The target is a bacterial glycosyltransferase: KQLKEKSKNKKRVFSLGRLVYYKGFENLVNAANFLPEDTIILIGGCGELYDELADSILSNKLEGKVVLLGEIKYEQLSAYYQVCDVFCLPSIHESEAFGVVQIEAMSYGKPVVSTNIKNSGVPWVNENGISGVVVEPNEPHELAKAILTILNNPAGFSLGALERYRKLFTRDKMISSLIGLYQNIKIGNEKE

The starting nanobody, numbered sequentially like the target: QVQLVESGGGLVQAGGSLRLSCAASGSISSFIFLGWYRQAPGKQRELVAVIALGVNTFYADSVEGRSTISSDNAKNTVYLQLSSLKPEDTAVYYCNAVRVTDPSYYDEESYWGQGTQVTVSS

Computed backbone of the complex, before any changes:
């Protein structure tokens, strides 16, 4: 597949979303200037900014480091999540209410780099230092530093991402709460 | 297209309790996140509590142990119970609801209420 061919032996940063202003993809393109040659950024999605982002990639000579994937069919999304090393959500505005794509990445054990958006659940979903790293919006250099921080401890952040997902975003949390209730019942029928 | 209206705010003495309500003009069962934020004078709006997927709850450290978020799908209403209120809980409280509209991009629609004032006097 094109992904494997273009990213063979490279570290993969995946990002996904409609290519619109509040998603902040221009900052992720610019972050590529601060990443080593063995790191590739893969951006899935379509939108009004596609040509602008493509022009930015070309003018910054980033053709081998940032790839605009275009629309990804729903059935193909799991493959992109599974092969990435880091997921990045570079959004800059509260129109990104929680960043559900972060939860999806975390379900595959993928660490997340995301932004500290005011009035947004984005920095709550991604627990800084645990499931990934949270940086200030509109800071391409900080995005790159966060990506490299994760790549220096990929197993630790991967475990943190999966554990946060399990704790907060799955039906298993409900089951665990019910088990805890049984263990706290002391009226003669607990502990069975 | 969905309207959220908060109620239940007001003036309360420190140590007291309030129950905030957020009535939605349509079904709340389609929202994956329902929550409350607050904004104190001169401060940025901050997350107070969230109920995710109808069952998973989260509370900001500042209200942990003193608050309970819940929802009632039959009444299309989200509640925030606040107890042991402190003067620093004084703020406008906003209801927030979020759903996914495009699973291919995980596009989100976010709805906000107009807010209800909570004032805690010492």

All structures and binding changes described here are computational predictions, not experimental observations.

Once N56A is introduced in CDR2, the predicted interaction with the target is essentially unaltered. Binder N56 packs against target L168 and hydrogen-bonds to its backbone, whereas alanine only grazes target K167 and L168. That hydrogen bond appears dispensable here, and the starting design remains the reference.

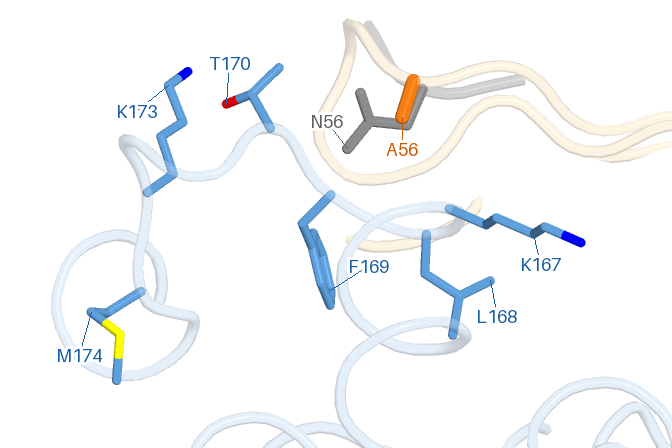
N56A beside target K167, L168 and F169, with the old side chain gray, the new one orange and target residues blue. Only one of the repeated predictions is pictured each time, with dashes for its possible hydrogen bonds; the text counts only contacts that most of the models share.

For S104D/Y106E in CDR3, the predicted result is no change in binding. Binder S104 has little contact, while D104 forms a salt bridge with target K73 and a hydrogen bond to the Y74 backbone. Binder E106, like the tyrosine, packs on target V101 and E104, but trades a hydrogen bond to E104 for one to Y81. Both new carboxylates lie near target glutamates, E71 and E104, so repulsion may cancel the gains. Neither mutation is kept.

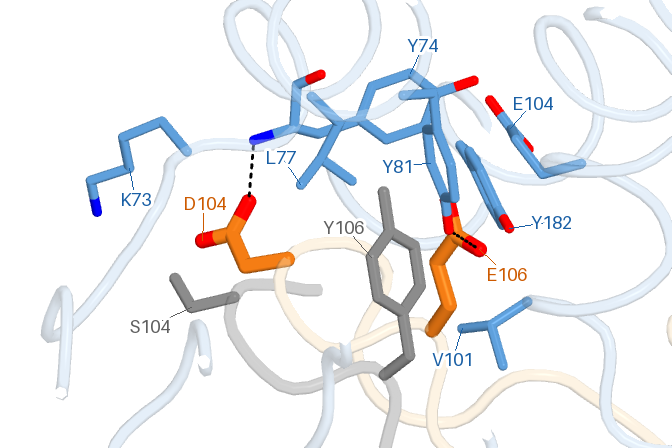
S104D/Y106E with target K73, Y74, Y81, V101 and E104.

The D102K/Y105F mutant, also altered in CDR3, is expected to bind the target less well. Binder D102 forms a salt bridge with target R18, whereas lysine finds no stable partner. Binder F105 rests on target Y74, leaving the tyrosine's site at G17, R18 and G45, and the pose shifts. Charge reversal near an arginine is a plausible cause, although the mutations are not separated.

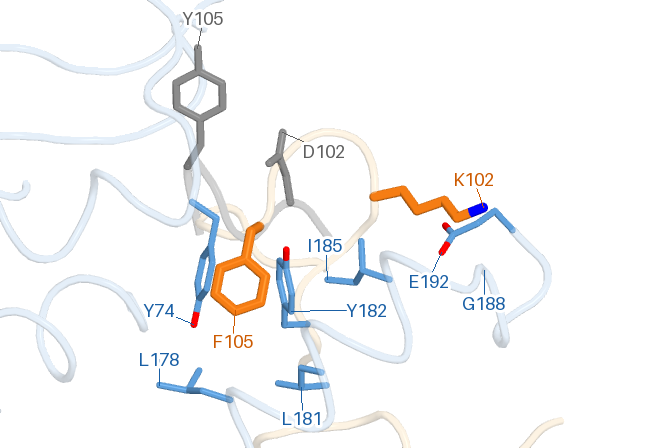
D102K/Y105F with target Y74, L178 and Y182, the old binder overlaid on the new pose.

Carrying S104P, the binder is predicted to attach more firmly. The serine only brushes target L16, Y74 and L77, while proline packs against L77. Its nonpolar ring suits this hydrophobic patch and may also stiffen CDR3. This mutant becomes the reference.

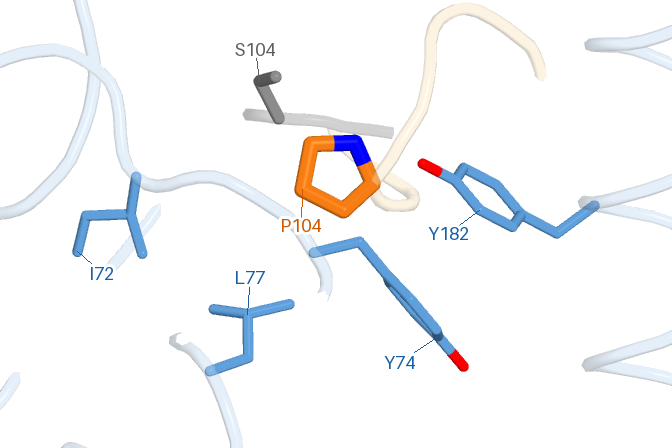
S104P with target I72, Y74 and L77.

Where L53V/N56M/Y105I is made, computed affinity falls steeply. In the reference, CDR2 residues L53 and N56 respectively skim target L178 and pack on M174, and binder Y105 lightly touches target V101. The mutant has no reliable pose, so its contacts cannot identify the responsible mutation.

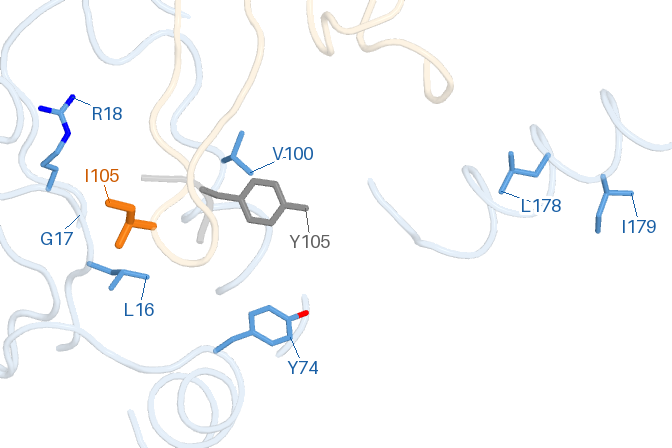
Y105I with target L16, G17, R18 and V100.

Y105D leaves the nanobody a weaker binder in the model. The aspartate replaces a marginal contact with target V101 by packing on R18, but binder D102 loses its salt bridge to that arginine. A further acid in this loop may disturb the existing charge pairing.

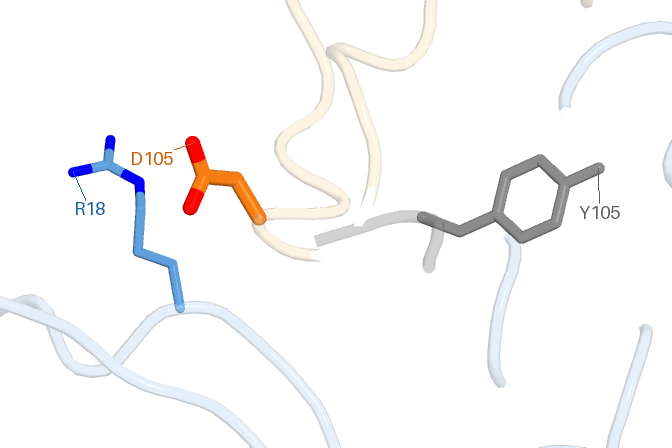
Y105D with target R18, the old binder overlaid on the new pose.

Once N56V is introduced, the modelled interaction weakens. The side chain exchanges packing on target M174 for packing on L168 and F169. Since alanine is tolerated in the starting design, loss of polarity alone is an unlikely explanation; the branched valine may fit poorly.

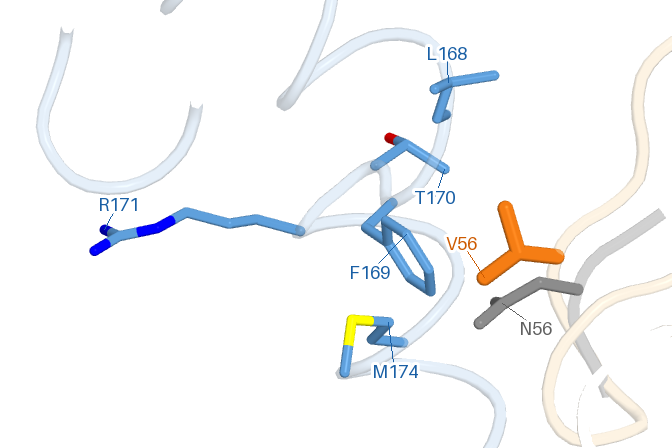
N56V with target L168, F169 and M174.

For F33L/V55W/D107Q, the prediction is much worse binding. In CDR1, F33 packs on target F98 and I103, and leucine retains only F98. Binder W55 reaches target L168 and M174, where valine only grazes K173. Binder Q107 hydrogen-bonds to target Y22 but gives up the aspartate's salt bridge with R18. The pose shifts, and binder L47 and V50 leave target W124. The new contacts apparently cannot offset these combined losses.

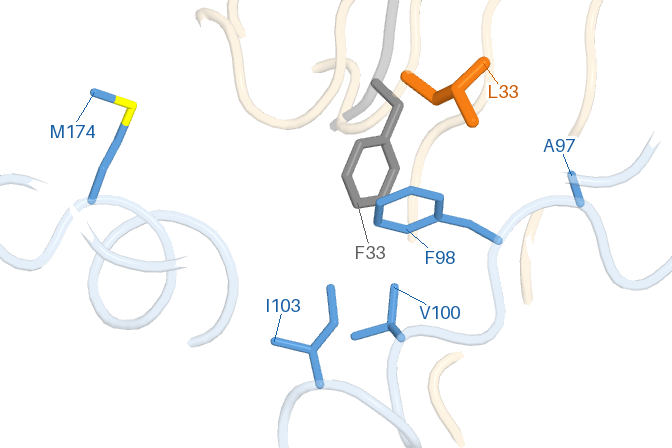
F33L with target A97, F98 and I103.

The F33G/F58M/Y105M mutant is predicted to bind less well. Without a side chain, binder G33 loses target I103 and scarcely meets F98. In CDR2, M58 preserves the phenylalanine's contact with target W124, while binder M105 gains packing on target L16, G17 and G45. The pose again shifts, with binder L47 and V50 leaving W124 and the D102 salt bridge breaking. Removal of the ring at position 33 is a likely, though unisolated, contributor.

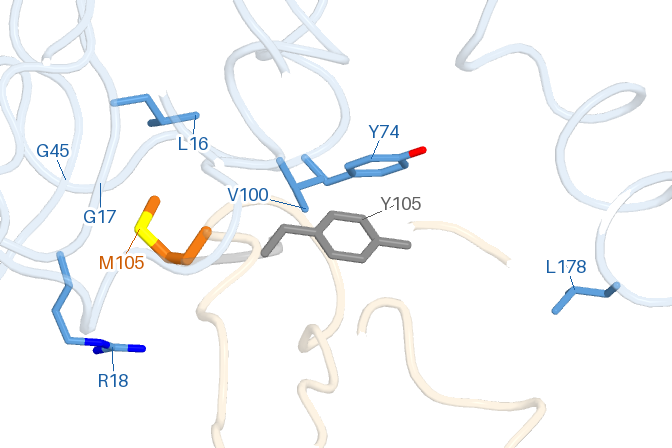
Y105M with target L16, G17, R18 and G45.

Carrying F33R/Y105L/S110A, the binder is expected to attach far less firmly. No dependable pose emerges. Binder Y105 and S110 make only slight contacts in the reference, with target V101 and A97, whereas F33 packs on target F98 and I103. Placing a charge against those nonpolar residues may be the main cost.

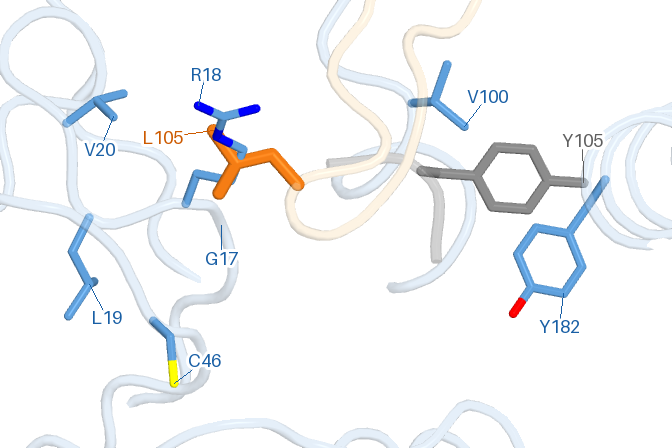
Y105L with target G17, R18 and L19, the mutant overlaid on the earlier design's pose.

Where N56S/Y106M/S110Q is made, predicted affinity climbs. Binder S56 leaves the asparagine's contact at target M174 to pack on L168 and hydrogen-bond to its backbone. Binder Y106 has no persistent contact in the reference, but the flexible methionine packs on target V101 and E104. Binder Q110 reaches farther than serine, packing on target A97 and hydrogen-bonding to the E94 backbone. Any of these could contribute, and all three mutations enter the reference.

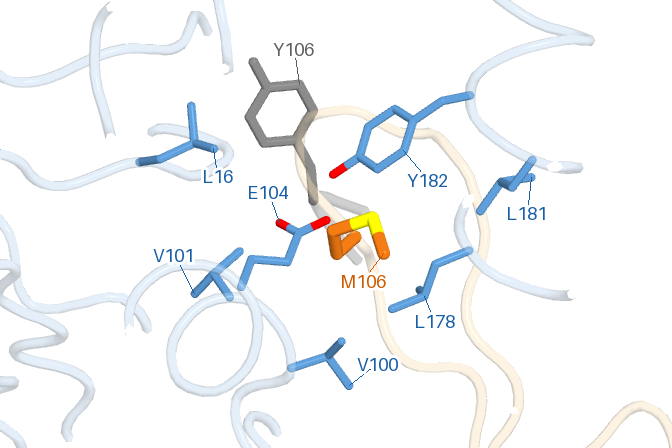
Y106M with target L16, V100, V101 and E104.

S56F leaves the nanobody a much weaker binder by prediction. Phenylalanine packs on target F169 and K173, but loses both of the serine's interactions with L168. Together with the alanine and valine results, this suggests that bulky hydrophobic groups suit the site poorly.

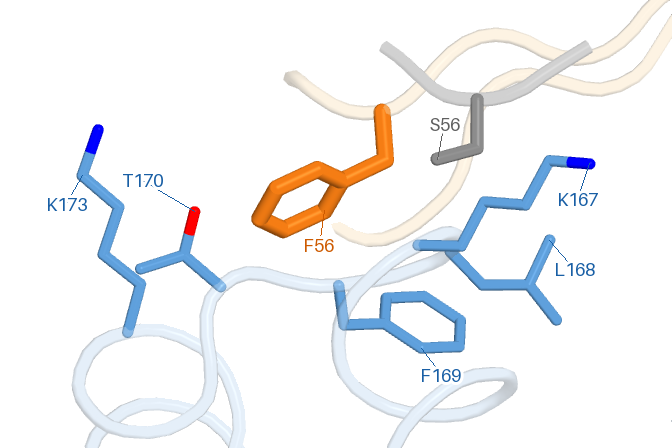
S56F with target L168, F169 and K173.

Once F58M/Y105I is introduced, the computed interaction strengthens. Binder M58 keeps target W124 and F169 but loses L168. Binder I105 keeps target G17 and R18, giving up the tyrosine's current packing on L16 and G45 and its hydrogen bond to the I72 backbone. Elsewhere, binder F33, L47 and A52 gain packing on target I103, F98 and F169, respectively, so the smaller side chains may let the whole surface seat better. Both mutations also occur in earlier mutants predicted to be weaker, which points to the importance of context. The pair joins the reference.

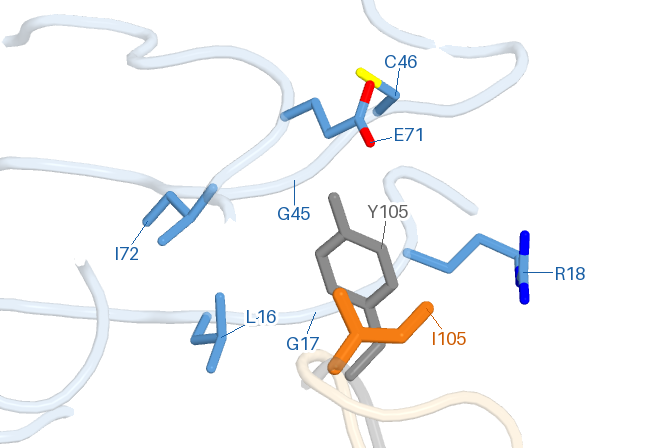
Y105I with target L16, G17, R18, G45 and I72.

For F33W/Y59F/E108W, the expected outcome is far worse binding. The mutant cannot be placed with confidence. In the reference, binder Y59 only skims target W124, but E108 in CDR3 hydrogen-bonds to the backbone of target A97, F98, G99 and V100, despite the nearby charge of E96. Tryptophan cannot reproduce that carboxylate network, and the larger ring at position 33 may also crowd target F98 and I103.

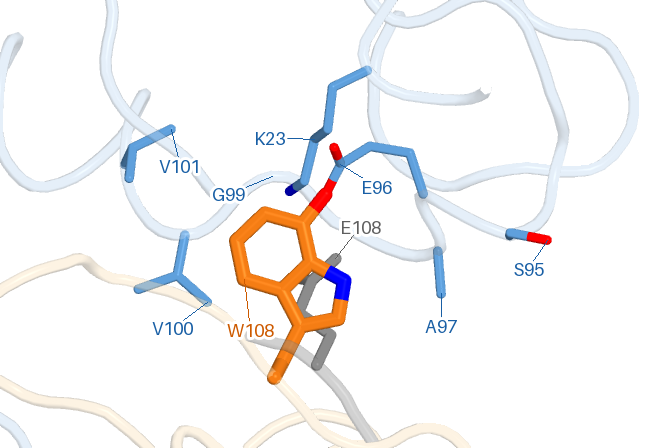
E108W with target E96, A97, G99 and V100.

The M58W/Y59H mutant is predicted to bind more weakly. Binder W58 retains target W124 but loses F169, and H59 loses the tyrosine's faint contact with W124. Although binder F33 gains W124, framework residues L47 and A60 lose it, and L47 also leaves target F98. The large indole may displace its neighbors.

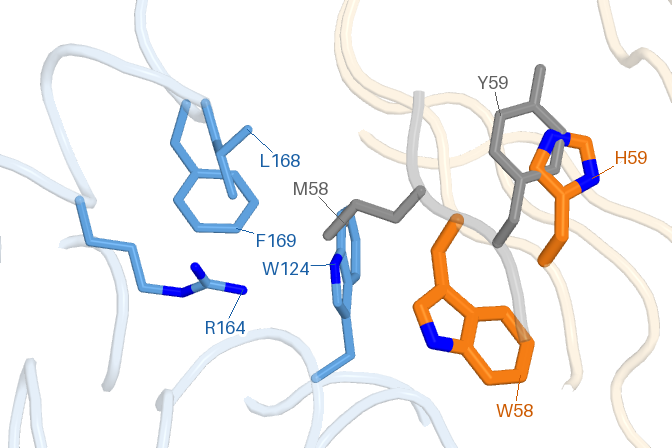
M58W/Y59H with target W124, L168 and F169.

Carrying S56N/V100P/I105D, the binder is modelled to attach much less firmly. Binder N56 keeps the serine's interactions with target L168. In CDR3, however, P100 nearly loses the valine's contact with target V100, and D105 only brushes target G17, where isoleucine packs on G17 and R18. Binder A52 and M58 also leave target F169. The two CDR3 mutations are the likelier causes, consistent with the earlier result for Y105D.

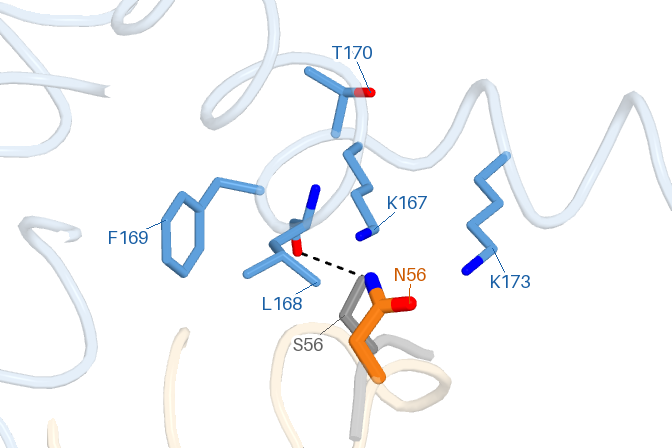
S56N with target K167, L168 and F169.

The best design carries N56S/F58M/S104P/Y105I/Y106M/S110Q and is predicted to bind far better than the start, with a confidently modelled interface: QVQLVESGGGLVQAGGSLRLSCAASGSISSFIFLGWYRQAPGKQRELVAVIALGVSTMYADSVEGRSTISSDNAKNTVYLQLSSLKPEDTAVYYCNAVRVTDPPIMDEEQYWGQGTQVTVSS

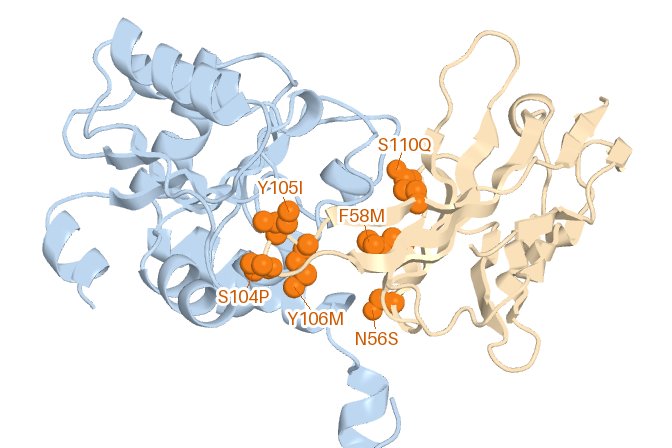
The final complex, with the target pale blue, the binder pale orange and side chains that differ from the start as orange spheres.

The predictions favor a nonpolar surface, formed by binder F33, L47, V50, A52 and M58, against target F98, I103, W124 and F169. Every mutant that replaces F33 fares worse, although each carries other mutations too. Position 56 suits a small residue, such as serine bonding to the target L168 backbone, and disfavors valine and phenylalanine.

In CDR3, the favored arrangement keeps the acids D102 and D107 paired with target R18, and E108 bonded to the target backbone from A97 to V100. Nonpolar V100, P104, I105 and M106 supply packing around them, and Q110 reaches the target E94 backbone. Among these, only proline at 104 shows a predicted gain on its own. The models argue against aspartate at 105, against mutants with tryptophan at 58 or 108, and against adding peripheral contacts at the expense of those with target R18, F98 and W124.